# Reading an antibody interface with FliT, one side chain at a time

A tyrosine on the first helix of FliT, a flagellar protein from Dickeya chrysanthemi, offered a binder two handles: a ring to lean against and a hydroxyl for hydrogen bonding. This series compared variants of an antibody Fv modelled against that residue and the surrounding helices. All structures and outcomes were computed, and none was tested by experiment.

Target: MENLSPLLIEYQGLLKLIRNIKAMALNGLWDDVVEQEIVYIQSIERISQINVPANIPSTVQLQFRQLLQDILDTESQVKELLQNRMQELAVLIQQSQNQKSINNTYAEFSDDILPGKPQP

Starting Fv: VH: QVQLVQSGAEVKKPGASVKVSCKASGYTFLPYAINWVRQAPRQGLEWMGMIILFDGSTRYAQKFKDRVTMTRDTSTSTVYMELSSLRSEDTAVYYCARMIMFLGDPLGLSYWGQGTLVTVSS VL: DIVMTQTPLSLSVTPGQPASISCRSSESLLGSGSYHSLYWYLHKPGQPPQLLIYLASRRRSGVPDRFSGSGSGTDFTLKISRVEAEDVGVYYCMQGLQYPLTFGGGTKVEIK

Predicted structure:
Amino acid sequence: MENLSPLLIEYQGLLKLIRNIKAMALNGLWDDVVEQEIVYIQSIERISQINVPANIPSTVQLQFRQLLQDILDTESQVKELLQNRMQELAVLIQQSQNQKSINNTYAEFSDDILPGKPQP
Amino acid sequence: QVQLVQSGAEVKKPGASVKVSCKASGYTFLPYAINWVRQAPRQGLEWMGMIILFDGSTRYAQKFKDRVTMTRDTSTSTVYMELSSLRSEDTAVYYCARMIMFLGDPLGLSYWGQGTLVTVSS
Amino acid sequence: DIVMTQTPLSLSVTPGQPASISCRSSESLLGSGSYHSLYWYLHKPGQPPQLLIYLASRRRSGVPDRFSGSGSGTDFTLKISRVEAEDVGVYYCMQGLQYPLTFGGGTKVEIK
Repeated sequence: MENLSPLLIEYQGLLKLIRNIKAMALNGLWDDVVEQEIVYIQSIERISQINVPANIPSTVQLQFRQLLQDILDTESQVKELLQNRMQELAVLIQQSQNQKSINNTYAEFSDDILPGKPQP
Repeated sequence: QVQLVQSGAEVKKPGASVKVSCKASGYTFLPYAINWVRQAPRQGLEWMGMIILFDGSTRYAQKFKDRVTMTRDTSTSTVYMELSSLRSEDTAVYYCARMIMFLGDPLGLSYWGQGTLVTVSS
Repeated sequence: DIVMTQTPLSLSVTPGQPASISCRSSESLLGSGSYHSLYWYLHKPGQPPQLLIYLASRRRSGVPDRFSGSGSGTDFTLKISRVEAEDVGVYYCMQGLQYPLTFGGGTKVEIK
């Protein structure tokens, strides 16, 4: 008697995890996204070790293939959100570095000759 | 558990071709690629290329692009690597290895075949 | 192509002592997520290579916790906290960020 319910639950869990990551990314909860990526990767690694029997009924195979397609579609959407965020961060980092460079230049031209002046 | 079983050792003459098979004894619904990696005597590991089982798309290292062909038979969960115009420097152990994808990126070569020794001698 | 440079070329280690292997890439291995596309393999004589560490720092299930990976950008390290006889072999790093996938030159670990 084969019971594929544990494997089905694992794939349904993957879909739930990646959908949650998508929702967190859409809401700008980037620390939560990073944390849940770790959980998702660990789940993928674990599930990848599960051997699927060769004699699975065609209706069950279709069910798993639909789950996989939904997972992959959601992963694609998450990847796009992550790439957009990485681009946004790159712009912000460059702006911060530009501001530091400007501030350092002004500091080099501003000769405050009163070293050790106490605050107020 | 998941095992990759390769065809047996081959002895070939220069100029011949060799076709090595790699059959998965386990199955997964997760998308994966089968990679081919070789190791010549006293050398390191060298990636040759891969084939994605889902759609049969391939990538080859530039060094092998004109001599290597990778194909799949999804009904038997078997991948084939054919290397043509063999030379003595192609003497090596050839491994197939499974790579699971995550967000379109690899999780590494997690399962390896036992290796196939191909000896090319004149 | 991304060049992977491993050091040292070999290690001779007293049983129970730590070992450390360095891997440097010619380009950053930061992937699309929060991870680096860097992998560690152990190749024992007479066996196929086995994956120990994926995504720079994550141990594969079943790998003893004496193995740890760390690093970021272009500099990565595999540490074995207490080397055992079964750890003998050649260790390889690999990058998976760009094709062709490329390996380091290997580090042979032996027991004194």

Numbering is sequential along each chain. Binder residues carry VH or VL; all others belong to FliT. Initially, the first VH loop covered that tyrosine, Tyr11, the third reached Glu75 and Lys79, and VL lay along the helix from Val34 to Glu45.

## 1. VL Gly33→Ile

VL Gly33→Ile yielded a binder predicted to grip FliT more firmly than the starting design. Glycine had only grazed Glu37, whereas isoleucine nestled against Val34, Leu82 and Met86 as the pose shifted. Covering this hydrophobic patch probably supplied the gain, and the variant became the current lead.

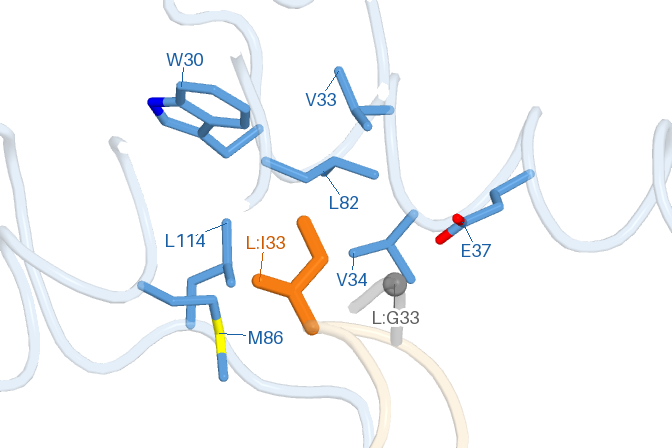
VL Gly33→Ile near Val34, Leu82 and Met86, with the old residue gray, the new one orange and FliT residues blue. In every panel, a dashed line is a polar contact in that particular model; some don't hold up in repeat predictions, and the text doesn't count them.

## 2. VL Ser34→Gly

For VL Ser34→Gly, the prediction was no change in affinity. Serine had touched Val34 and hydrogen-bonded to Glu37; glycine merely brushed Met86. The Fv resettled, and new contacts elsewhere may have offset the loss. The lead kept serine.

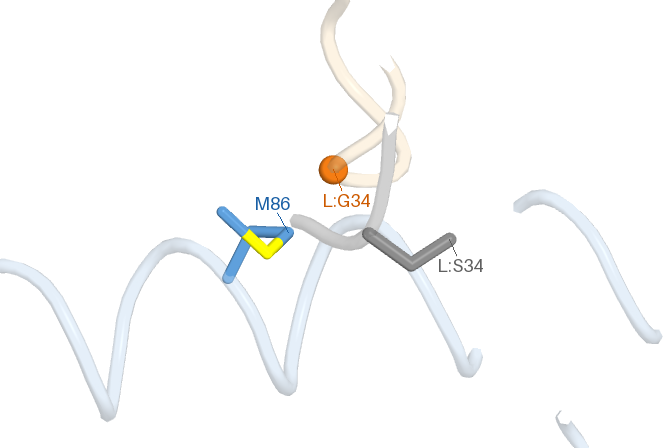
VL Ser34→Gly beside FliT's Met86.

## 3. VH Leu103→Gly

When VH Leu103→Gly was introduced, modelled binding was essentially unchanged, and the lead stood. Leucine's packing against Glu37, Glu75 and Val78 disappeared, as did a backbone hydrogen bond to Lys79. The backbone bond to Glu75 survived a shift in pose, suggesting that the third VH loop could hold on without this side chain.

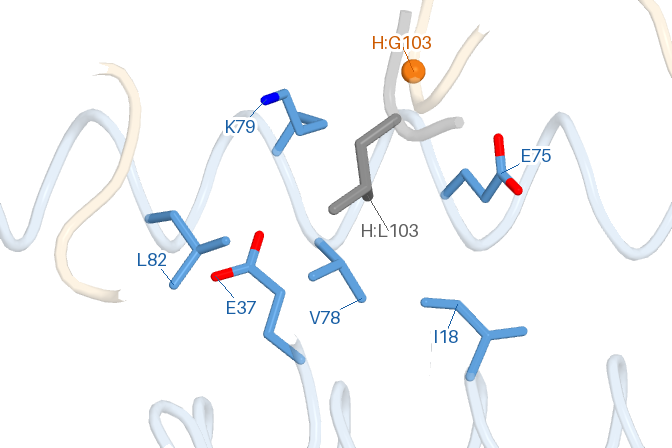
VH Leu103→Gly with Glu37, Glu75, Val78 and Lys79.

## 4. VH Leu30→Tyr

The verdict on VH Leu30→Tyr was poorer predicted binding. Both residues touched Tyr11, but tyrosine traded Ile47 and Ser48 for Leu14, Ile44 and a hydrogen bond to Glu75. The pose moved, and VH Phe29 lost its backbone bond to Tyr11. Accommodating the ring apparently cost more than it returned.

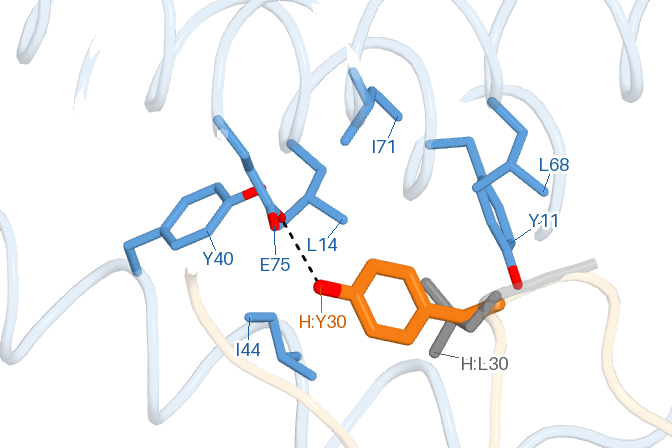
VH Leu30→Tyr among Tyr11, Leu14, Ile44 and Glu75.

## 5. VH Arg98→Tyr

VH Arg98→Tyr gave a binder expected to hold FliT less firmly than the current lead. Arginine had hydrogen-bonded to the backbone of Ser48, while tyrosine found no stable partner. In the altered pose, VH Ile100 also left Ser48. A rigid ring probably could not reproduce arginine's flexible reach.

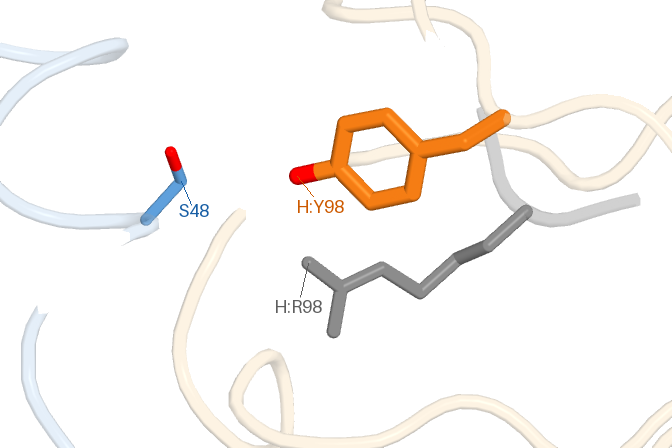
VH Arg98→Tyr next to FliT's Ser48.

## 6. VH Thr28→Leu

The predicted outcome of VH Thr28→Leu was a slight gain of affinity, making this the current lead. Threonine had skimmed Tyr11 and Val52; leucine packed against the rings of Tyr11 and Phe64, a natural match for a nonpolar side chain. As the pose adjusted, the backbone bond with Val52 passed from VH Tyr27 to VH Gly26. VH Phe29 lost its hold on Tyr11, perhaps limiting the benefit.

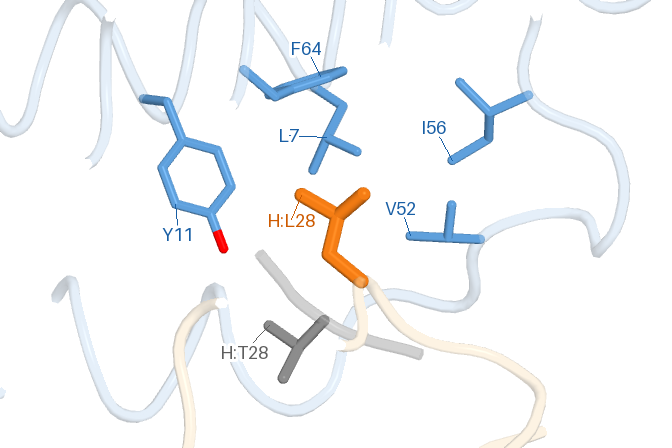
VH Thr28→Leu with Tyr11, Val52 and Phe64.

## 7. VH Asp105→Arg

Introducing VH Asp105→Arg left computed binding about where it was. Aspartate's salt bridge with Lys79 vanished, arginine made no lasting contact, and VH Leu103 also let go of Lys79. That bridge seemed to contribute little, as is common when water competes for charged groups. The lead kept aspartate.

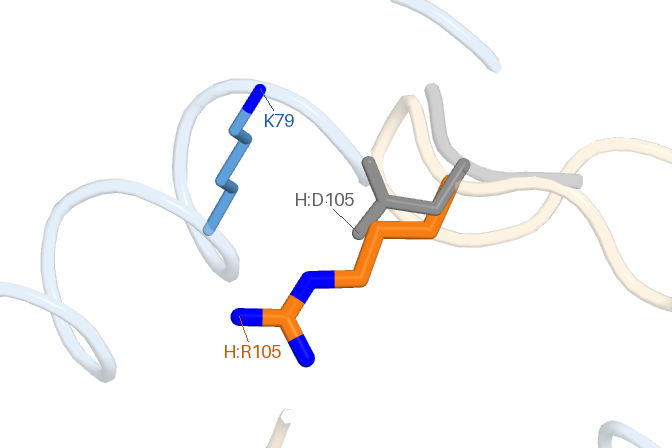
VH Asp105→Arg near FliT's Lys79.

## 8. VH Phe54→Tyr

VH Phe54→Tyr came out with poorer predicted binding. From the second VH loop, phenylalanine had rested against Arg65, Leu68, Gln69 and Leu72. Tyrosine hydrogen-bonded to the Arg65 backbone but lost Gln69 and Leu72, while VH Leu28 slipped off Tyr11. Satisfying the added hydroxyl may have pulled the ring from its seat.

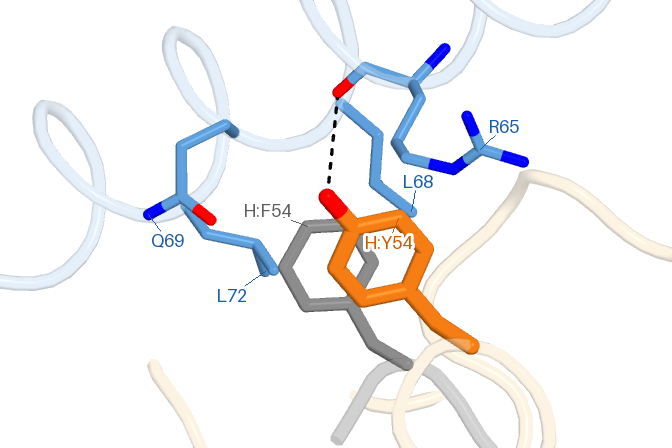
VH Phe54→Tyr with Arg65, Leu68, Gln69 and Leu72.

## 9. VH Leu103→Gly

VH Leu103→Gly, now made in the lead carrying VH Leu28, produced a binder predicted to grip about as firmly. Packing against Glu75, Val78 and Lys79 was lost, but the backbone bond to Glu75 again remained. New contacts from VH Phe102 to Ile18 and Glu75 may have compensated. The substitution was not kept.

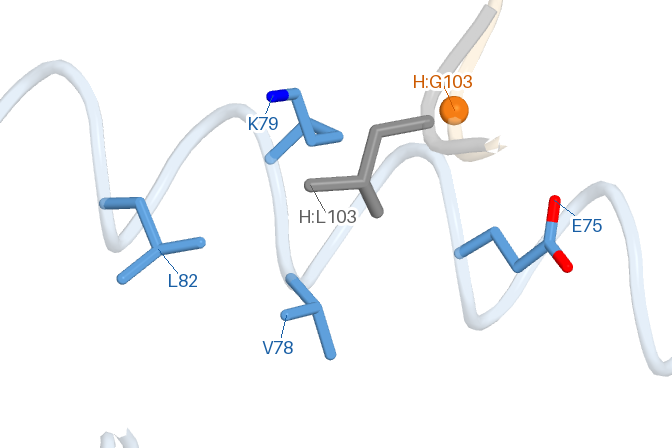
VH Leu103→Gly beside Glu75, Val78, Lys79 and Leu82.

## 10. VH Tyr27→Trp

For VH Tyr27→Trp, the prediction was a loss of affinity. Tyrosine had only brushed Ile50 and Val52, and tryptophan made no consistent contact. The damage seemed to lie next door: VH Gly26 lost its bond with Val52 and VH Leu28 left Tyr11, suggesting that the larger ring disturbed the loop.

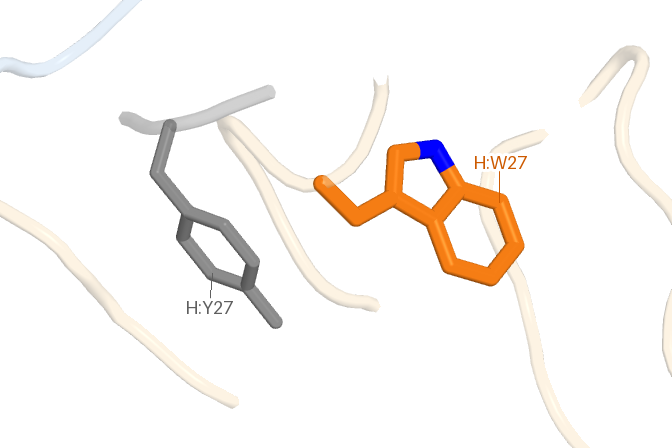
VH Tyr27→Trp, with the old binder laid onto the new pose.

## 11. VH Gly26→Trp

When VH Gly26→Trp entered the current lead, modelled binding weakened. Glycine's backbone bond with Val52 gave way to glancing contacts with Val52, Pro53, Ile56 and Gln61, and VH Leu28 lost both aromatic partners. Glycine's small size and flexibility had probably let the two backbones meet.

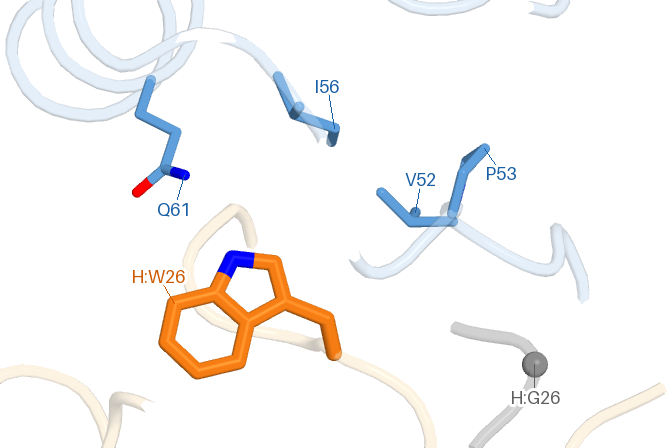
VH Gly26→Trp near Val52, Pro53, Ile56 and Gln61.

## 12. VH Leu103→Asp

The bottom line on VH Leu103→Asp was far poorer predicted binding. Aspartate formed a salt bridge with Lys79, but lost Val78 and sat against the negatively charged Glu75. The pose shifted, taking VH Leu28 off Tyr11 and Phe64. Since glycine had been tolerated here, the likely problem was the added charge rather than the missing leucine.

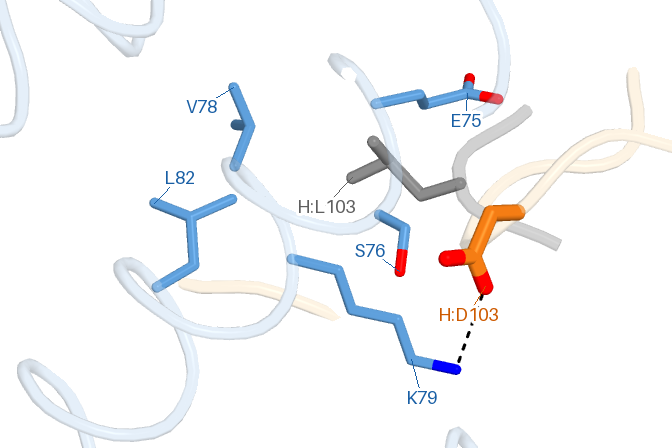
VH Leu103→Asp among Glu75, Val78 and Lys79.

## 13. VH Ser110→Asp

VH Ser110→Asp yielded a binder predicted to hold slightly more firmly, and it became the current lead. Serine, late in the third VH loop, had made no stable contact. Aspartate only grazed Ser48, and VH Ile100 lost touch with Ile44. The contacts did not explain the gain.

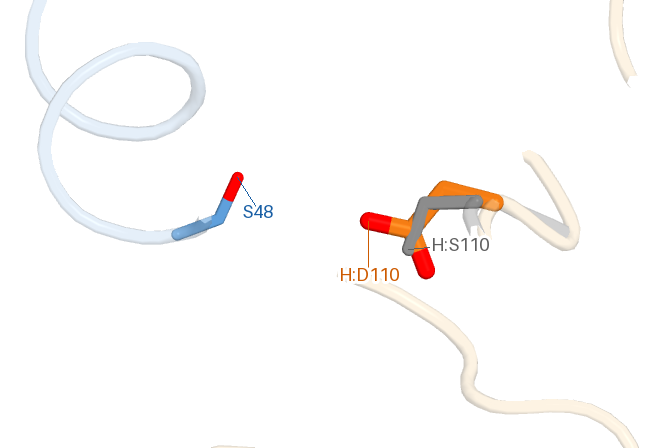
VH Ser110→Asp near FliT's Ser48.

## 14. VH Pro31→Tyr

The computed result for VH Pro31→Tyr was no real change in affinity. Tyrosine kept proline's contacts with Tyr11 and Leu68, added Phe64, and hydrogen-bonded to the backbones of Phe64 and Leu68. Losing proline's rigidity, or the bond from VL Ser34 to Glu37, may have cancelled those additions. Proline stayed.

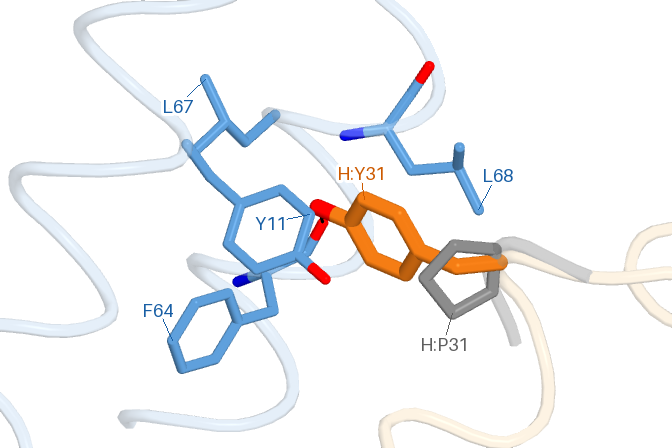
VH Pro31→Tyr with Tyr11, Phe64 and Leu68.

## 15. VL Arg58→Phe

With VL Arg58→Phe in place, predicted binding was essentially unchanged, so the lead kept arginine. That residue had skimmed Ile38 and Ile41, whereas phenylalanine settled onto Ile38. Meanwhile, VL Ile33 left Val34 and VL Ser34 lost its bond to Glu37, plausibly an even trade.

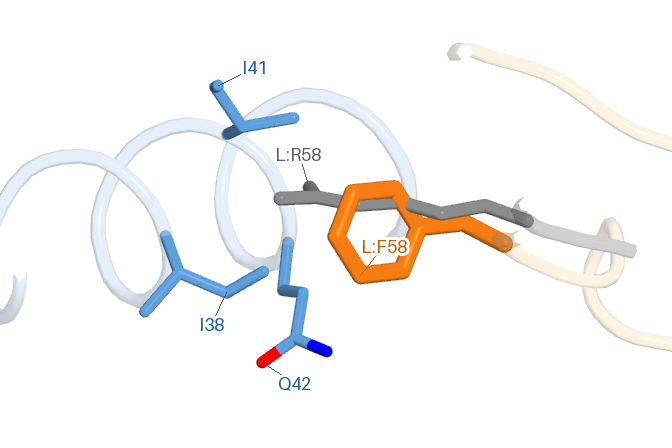
VL Arg58→Phe beside Ile38, Ile41 and Gln42.

## The resulting design

The best variant was VL Gly33→Ile/VH Thr28→Leu/VH Ser110→Asp. Its predicted binding was far better than that of the starting Fv, and its interface was modelled with confidence.

Final Fv: VH: QVQLVQSGAEVKKPGASVKVSCKASGYLFLPYAINWVRQAPRQGLEWMGMIILFDGSTRYAQKFKDRVTMTRDTSTSTVYMELSSLRSEDTAVYYCARMIMFLGDPLGLDYWGQGTLVTVSS VL: DIVMTQTPLSLSVTPGQPASISCRSSESLLGSISYHSLYWYLHKPGQPPQLLIYLASRRRSGVPDRFSGSGSGTDFTLKISRVEAEDVGVYYCMQGLQYPLTFGGGTKVEIK

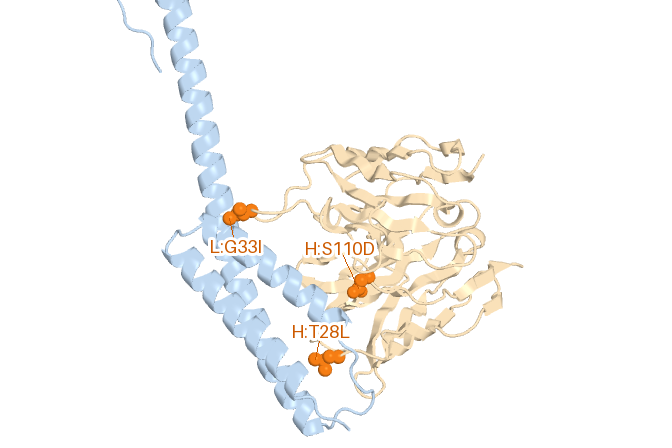
The final complex, with FliT pale blue, the Fv pale orange and the substituted side chains as orange spheres.

## What FliT wants from a binder

The predictions favored aliphatic side chains at two hydrophobic spots: isoleucine at VL position 33 against Val34 and, more modestly, leucine at VH position 28 against Tyr11 and Phe64. They also preferred the small VH Gly26 beside the Val52 backbone, the plain ring of VH Phe54 over Leu68 and Leu72, and the long hydrogen-bond donor VH Arg98 at Ser48. VH Asp110 helped slightly, for unclear reasons. VH Phe102, VL Tyr54 and VL Leu55 lined the helix from Glu37 to Glu45, but were never varied.

The models disfavored bulkier aromatics at VH positions 26, 27 and 30, tyrosine at VH positions 54 and 98, and above all aspartate at VH position 103, next to Glu75. Extra contacts alone did not ensure better predicted binding, and the variants that fell behind often lost the first VH loop's existing hold on Tyr11 or Val52.